# Side-chain swaps in a nanobody designed against a bacterial N6-adenine methyltransferase

Target, bacterial N6-adenine methyltransferase (possibly a single domain): MQENHKNEQYFFNEKSQKELTGFLGNFNSICCLCTPSLGTHLESAKNNFTILDIDKRFENSKYFKFYDINKPRWLDHTFEVIICDPPFFNISLSTLFKAIRQLSHNNFEQKVMISYLSRRSNNIVNTFSKFNLNQSGYFPTYKTVQNCEKNDIEFFSNFKVNINQKD

Starting nanobody (both chains numbered sequentially): QVQLQESGGGLVQAGGSLRLSCAASGRTDILTVMAWFRQTPGKEREFVAAISLNDGETLYADSVKGRLTISRGNAKNTVSLQMNVLKPDDTAVYYCAALRKGDPSEYAYWGQGTQVTVSS

Backbone model:
């Protein structure tokens, strides 16, 4: 599956996919918002998850639901964890907040993991203050994005993210 | 450890109104959201409305927006559902449900339901 860089779609590399799927295996229900490639790797290990994305190339998964984050909606159920790798240059944090709030049914105890630019931590912490997000210390890596000091991506979360990054 | 009790259901003509009430008792300090669901025979239960017990924010299904209003009642740990301009399609068993602190993955507490019947 090719990445669509015009839509800011970048996939985690195999190391980070293994780290994330191993960690997420501890939860019974998972929503993969804007991270359909990770969601398809979870599909082999879990029966209770949902993949929300606009990329219809993933619609072969029975867990896929077309979801446009610019037109947020609720579902008839909630999730133990929502994990999101958003197109944060194309989508404002306030738009993302509205989507996640509706997916949680307005429950700010909802466990949330969102990848974002580490250097912009104040922006995401402030926008998601009702969820109490903070830096998690976990830095995922991607297939094709080259690292530089300004491009460090970190997961922000409101619960403990225990991922061993040693091999 | 938490009990939810619905009241206010009944029979009403199309275009009429009903007010449902749900009272929570027991360890209600652990609740974060109270919500209404509905179910018709042979169909899956569907979400209707929710209210956050922390900040009062509401969320509605599109099918009921503008006609149904969820609010906190005057009594402690009570929510209500004001139902206006009722249609035969609103006929269902209405369930009160609640989310708890520390486990957002599913509604942990459910009432036994109250029947709403809208005649044409």
């Amino acid at each position: 599956m090719q990445e669509n860089h015009k839509n800011e779609q970048y996939f985690f590399n195999e190391k980070s996919q293994k780290e994330l799927t191993g960690f997420l295996g501890n939860f019974n229900s998972i929503c993969c918002l804007c991270t359909p490639s990770l969601g398809t790797h979870l599909e082999s290990a879990k029966n209770n998850f949902t993949i929300l994305d606009i990329d219809k190339r993933f619609e072969n998964s029975k867990y896929f639901k077309f979801y446009d984050i610019n037109k947020p909606r609720w579902l008839d159920h909630t999730f133990e964890v929502i994990i999101c790798d958003p197109p944060f240059f194309n989508i404002s944090l306030s738009t993302l907040f509205k989507a996640i709030r509706q997916l949680s049914h307005n429950n700010f105890e909802q466990k949330v993991m969102i990848s974002y630019l580490s250097r912009r931590s104040n922006n995401i912490v402030n926008t998601f203050s009702k969820f109490n997000l903070n830096q998690s210390g976990y830095f995922p890596t991607y297939k094709t994005v080259q690292n530089c000091e300004k491009n460090d991506i970190e997961f922000f979360s409101n619960f403990k993210v225990n991922i061993n990054q040693k091999d | 450890q938490v009990q939810l009790q619905e009241s206010g259901g009944g029979l009403v003509q199309a275009g009429g109104s009903l007010r449902l009430s749900c009272a929570a008792s027991g360890r209600t300090d652990i609740l974060t959201v109270m919500a209404w669901f509905r179910q018709t025979p042979g169909k899956e239960r569907e979400f209707v409305a929710a209210i956050s017990l922390n900040d009062g924010e509401t969320l509605y299904a599109d099918s009921v927006k503008g006609r149904l209003t969820i609010s906190r009642g005057n009594a402690k740990n009570t929510v209500s559902l004001q139902m206006n301009v009722l249609k035969p399609d609103d006929t269902a068993v209405y369930y009160c449900a609640a989310l708890r602190k520390g486990d957002p993955s599913e509604y942990a507490y459910w009432g036994q339901g109250t029947q709403v019947t809208v005649s044409s």

All structures and effects on binding were computed, and none was measured.

Step 1. E106L probably impaired binding relative to the starting design, which remained the incumbent. Binder E106, in CDR3, had only grazed target T78, yet the leucine variant could not be placed on the target with confidence. So faint a contact did not explain the loss, although a hydrophobic side chain may have suited this loop less well than a charged one.

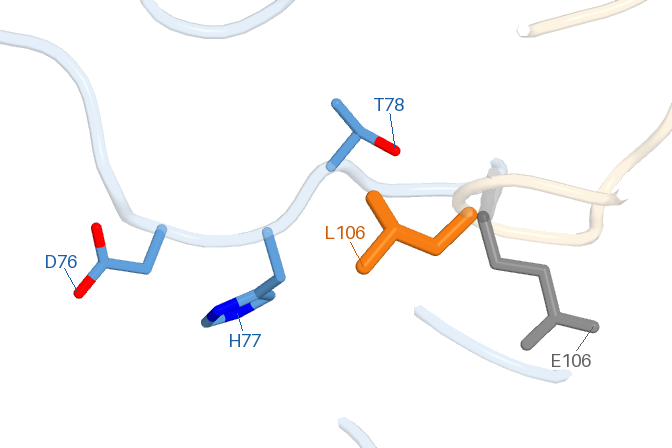
E106L laid onto the earlier design's pose near target D76, H77 and T78, with the old side chain gray, the new one orange and target residues blue. Dashes in these pictures mark polar contacts in a single prediction; the text counts only contacts that most of the models share.

Step 2. In our computational screen, E57S was predicted to strengthen binding greatly, and the variant became the incumbent. The CDR2 glutamate had hydrogen-bonded to target N106 only through its backbone, whereas serine did so with its side chain. Binder P104 also gained packing against target E80. A short hydroxyl-bearing residue appeared to suit the neighbouring asparagine amide better than a long carboxylate did.

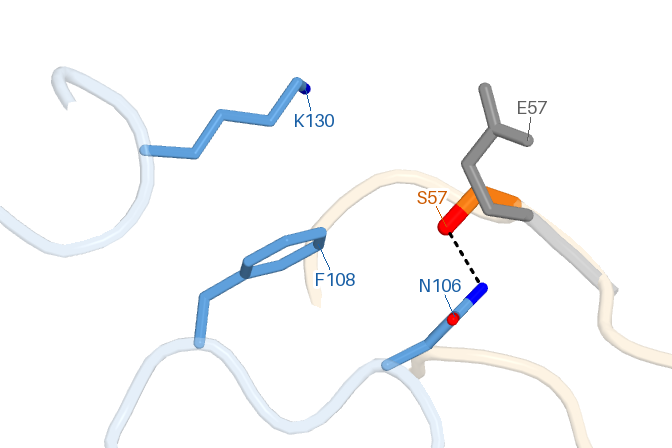
E57S beside target N106, F108 and K130.

Step 3. S52R/Y107F likely left the binder far looser than the incumbent, and was discarded. Binder S52, in CDR2, had lightly brushed target N106 and F108, while Y107, in CDR3, had both packed against and hydrogen-bonded to target H105. The variant had no reliable pose. Phenylalanine lacked the hydroxyl for that bond, and arginine may have been too bulky, but the two effects could not be separated.

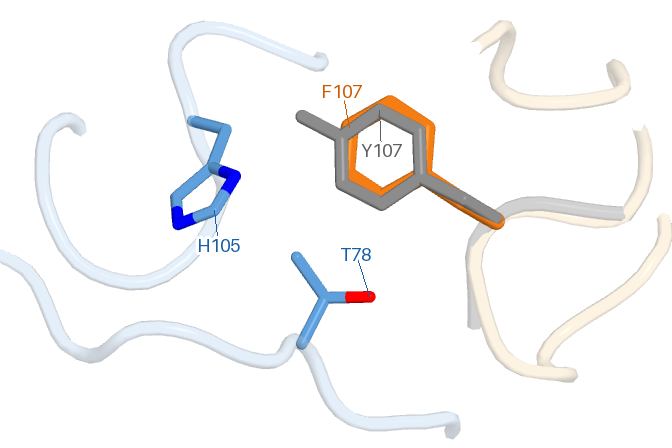
Y107F laid onto the earlier design's pose near target T78 and H105.

Step 4. S52N/K101R raised the predicted affinity, and both swaps were carried forward. Binder N52 formed a hydrogen bond to the backbone of target N106, which serine had scarcely reached. In CDR3, binder R101 kept the lysine's packing on target E109 and added a salt bridge to it, an interaction well suited to the broad guanidinium group. Binder T32 lost its packing on that glutamate. Either new polar contact, or both, could have accounted for the gain.

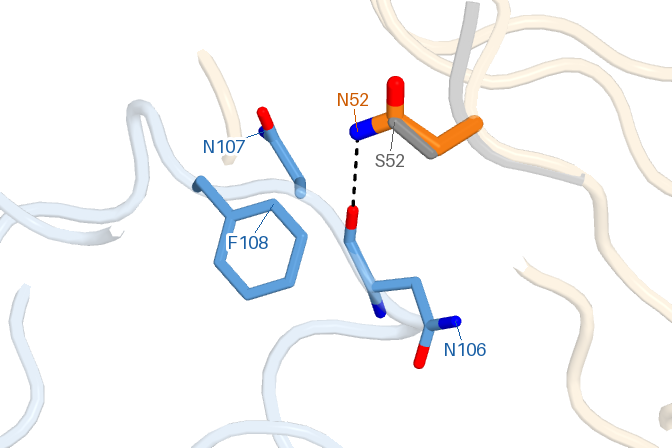
S52N beside target N106, N107 and F108.

Step 5. T32S/L59H probably impaired binding severely, and the incumbent stood. Binder T32, in CDR1, by then lay only at the fringe of target N107 and E109, but L59, in CDR2, had packed against target Q102 and H105. No convincing complex emerged for the variant. Replacing an aliphatic packing residue with a polar ring was a plausible cause, though the serine may have contributed.

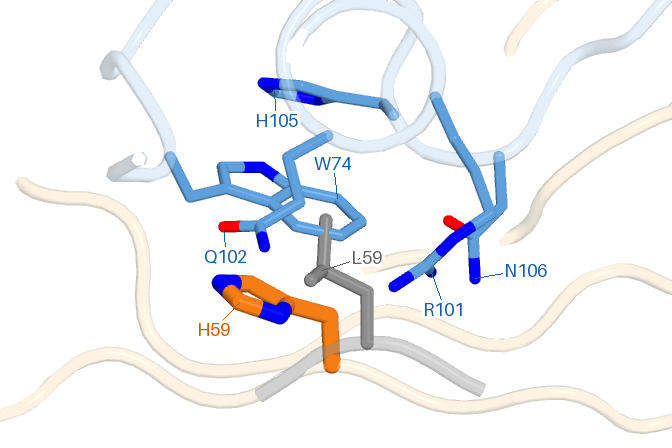
L59H among target W74, R101, Q102, H105 and N106.

Step 6. The screen predicted that P104D/S105N would weaken binding sharply, and neither swap was kept. Both original CDR3 residues had made backbone hydrogen bonds to target T78 and packed on target E80; the variant's placement was uncertain. Removing proline may have loosened the loop conformation that presented those backbone groups, and aspartate would have brought a negative charge close to the target's E80.

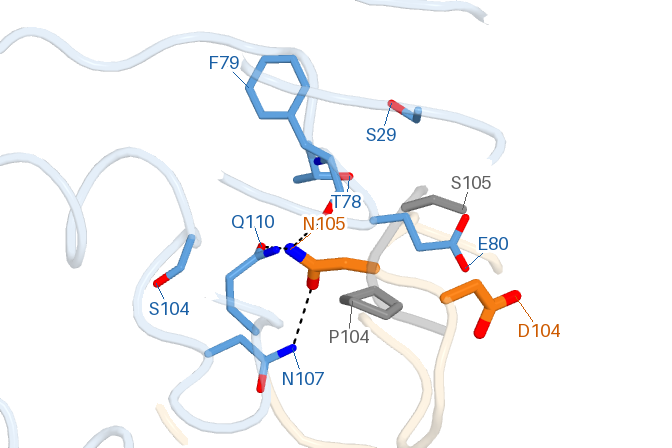
P104D and S105N near target T78, F79, E80 and Q110.

Step 7. With N52L/P104Q/S105A, the binder was likely much looser than the incumbent, which was retained. Leucine could not reproduce the side-chain hydrogen bond from binder N52 to the target N106 backbone, and the CDR3 pair that had rested on target T78 and E80 was altered again. The model found no dependable pose. With separate parts of the interface changed together, no single swap could be blamed.

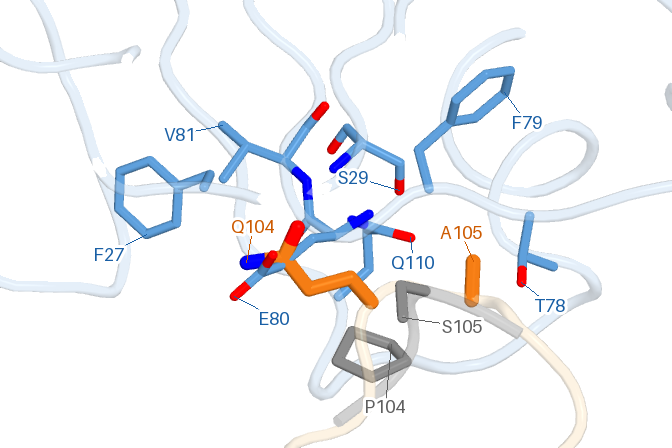
P104Q and S105A laid onto the earlier design's pose near target T78, F79, E80 and Q110.

Step 8. T32S/V33Q/G102Q lowered the computed affinity by a wide margin and was set aside. Binder V33, in CDR1, had packed on target N107. Binder T32 had been marginal, as had G102, which skimmed target E109 and K111 from CDR3. The variant could not be docked confidently. Glutamine may have fitted poorly in place of the compact valine, or restricted a backbone shape that glycine allowed.

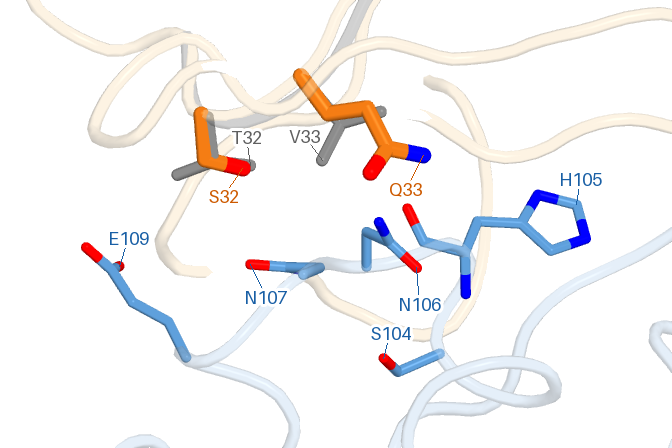
T32S and V33Q laid onto the earlier design's pose near target N106, N107 and E109.

Step 9. T32K/N52S/D55E probably weakened binding greatly, leaving the incumbent unchanged. Binder D55, in CDR2, had formed a salt bridge with target K130, and glutamate kept the charge but lengthened its reach. The other swaps gave up the asparagine that bonded to the target N106 backbone and put a long cation near target N107 and E109. No trustworthy pose resulted. Because S52 had been tolerated in earlier designs, its return seemed unlikely to be the whole cause.

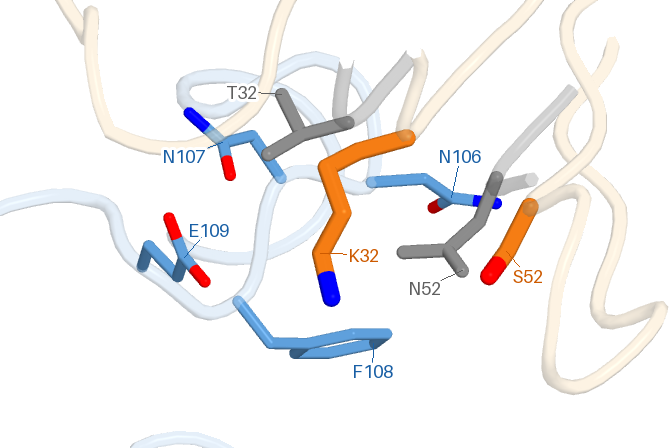
T32K and N52S near target N106, N107, F108 and E109.

Step 10. In the screen, N52L/D55M/S105D was predicted to reduce binding heavily, and it was rejected. The hydrophobic CDR2 replacements could supply neither the hydrogen bond to the target N106 backbone nor the salt bridge to target K130. Aspartate at binder position 105 also put an acid where serine had packed on target E80. Any of these could have contributed to the lack of a credible pose.

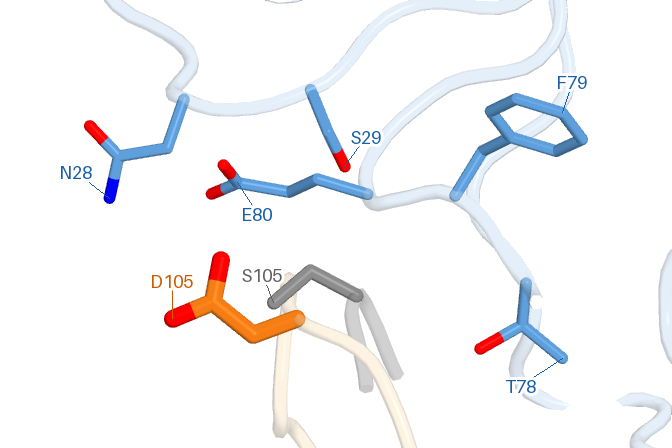
S105D laid onto the earlier design's pose near target S29, T78, F79 and E80.

Step 11. P104E/S105A likely made the binder far looser than the incumbent and was not adopted. The backbone bonds to target T78 and the packing on target E80 were again at stake, and the variant's position on the target was unresolved. Aspartate, glutamine and glutamate at binder position 104 had now all accompanied large predicted losses. This suggested a need for proline more than a simple charge effect, although position 105 had changed each time too.

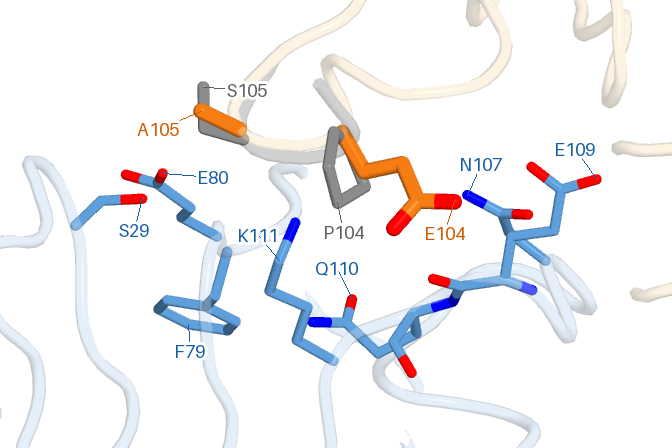
P104E and S105A laid onto the earlier design's pose near target F79, E80, Q110 and K111.

Step 12. D55S lowered the predicted affinity substantially, so the aspartate was retained. The salt bridge to target K130 disappeared, serine made no stable contact in its place, and binder R101 stopped packing on target E109. New backbone hydrogen bonds, from binder S57, G102 and E106 to target N106, E109 and T78 respectively, did not compensate. As a lone swap, this gave the clearest evidence that the charge pair with K130 mattered.

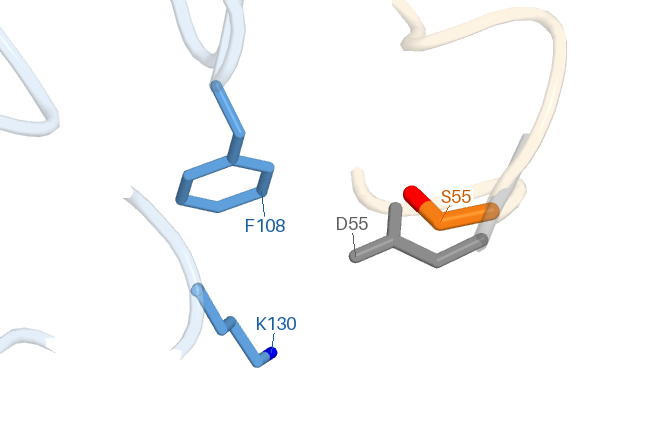
D55S beside target F108 and K130.

Step 13. L59V probably impaired binding, and the incumbent held. Valine kept the leucine's packing on target Q102 and H105 and also touched target N106. Elsewhere, binder T58 and E106 gained backbone bonds to target R101 and T78, respectively, and binder P104 packed on target Q110. These added contacts did not explain the decline; the shorter, β-branched side chain may simply have filled the site less well.

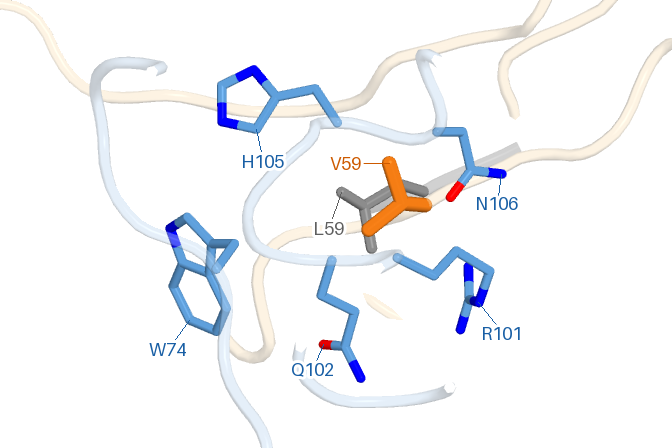
L59V among target W74, R101, Q102, H105 and N106.

Step 14. T32V/D103Y/S105G was predicted to strengthen binding, and this variant became the incumbent. Binder V32 remained peripheral to target N107 and E109, and Y103, like the aspartate before it, made no persistent target contact. Binder G105 kept the backbone bond to target T78 but lost the packing on target E80, while binder P104 gained packing on target Q110 and binder E106 a backbone bond to T78. Glycine may have let CDR3 settle more favorably, but no swap was isolated, and the same added contacts had accompanied a loss in step 13.

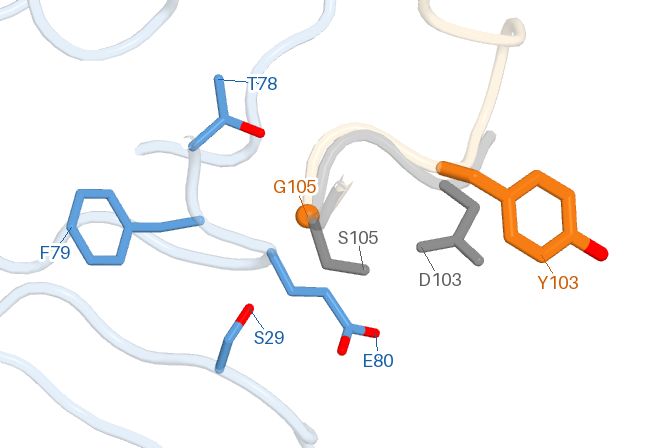
D103Y and S105G, with target S29, T78, F79 and E80.

Step 15. T58L/L59V likely gave a looser binder than the new incumbent and was dropped. Binder L58 preserved the threonine's hydrogen bond to target N106, as expected for a bond made by the backbone. Binder V59 packed on target H105 and N106 but lost the leucine's contact with target Q102. The result agreed with the earlier preference for leucine at position 59 and left the effect of T58L unknown.

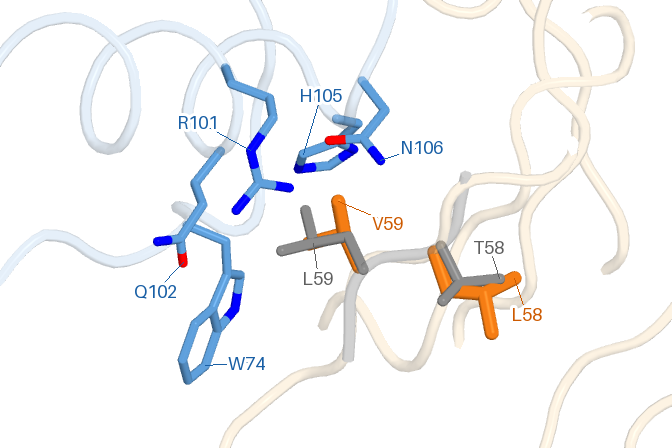
T58L and L59V near target W74, R101, Q102, H105 and N106.

Step 16. S57E lowered the modelled affinity, and serine stayed. Restoring the original glutamate exchanged the side-chain hydrogen bond to target N106 for a backbone one. This reversal of step 2, in a different sequence background, supported the inference that a small hydroxyl suited the position better.

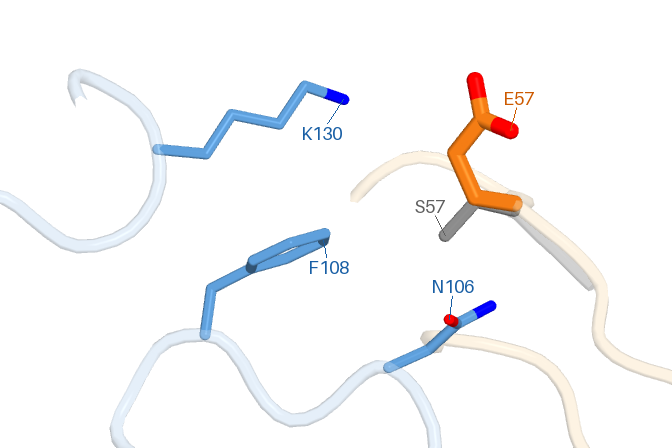
S57E beside target N106, F108 and K130.

The best design overall came from step 14 and carried T32V/S52N/E57S/K101R/D103Y/S105G. It was predicted to bind far better than the starting nanobody, with a confidently modelled interface.

Final nanobody: QVQLQESGGGLVQAGGSLRLSCAASGRTDILVVMAWFRQTPGKEREFVAAINLNDGSTLYADSVKGRLTISRGNAKNTVSLQMNVLKPDDTAVYYCAALRRGYPGEYAYWGQGTQVTVSS

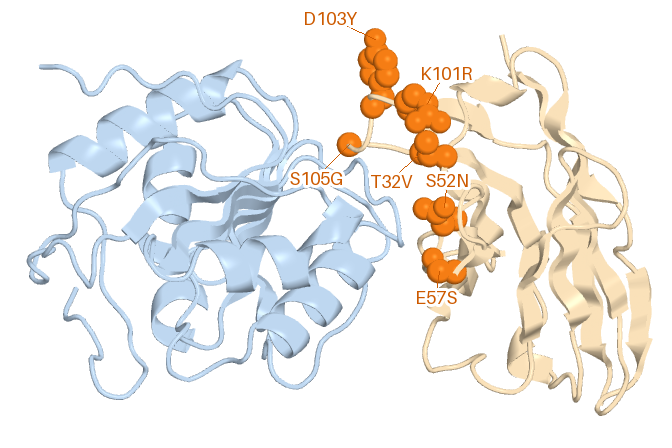
The final complex, with the target pale blue, the binder pale orange and side chains differing from the start shown as orange spheres.

The predictions favored a binder that gripped the target's H105–E109 loop with short polar groups and well-placed charges. Target N106 accepted hydrogen bonds from binder N52, S57 and the T58 backbone. Target K130 called for an acid, binder D55, and target E109 paired with binder R101. Single swaps directly supported serine at 57, aspartate at 55, leucine at 59 and glutamate at 106; the other preferences rested on combined swaps or modelled contacts.

Packing came from binder L59 on target Q102 and H105, binder Y107 on H105, with an accompanying hydrogen bond, and binder V33 and L99 on target N107. Framework residues F47 and A61, never varied, covered target W74, with F47 also reaching target D76 and H105. Target T78 was held by the backbone of binder P104, G105 and E106, with the proline resting on target E80 and Q110.

On the binder, the predictions argued against neutralizing D55, shortening L59, placing glutamate at 57 or placing leucine at 106. Less directly, they discouraged replacing P104, V33 or Y107, putting arginine or leucine at 52, and bringing acids near target E80. Additional contacts alone were not a reliable sign of tighter predicted binding.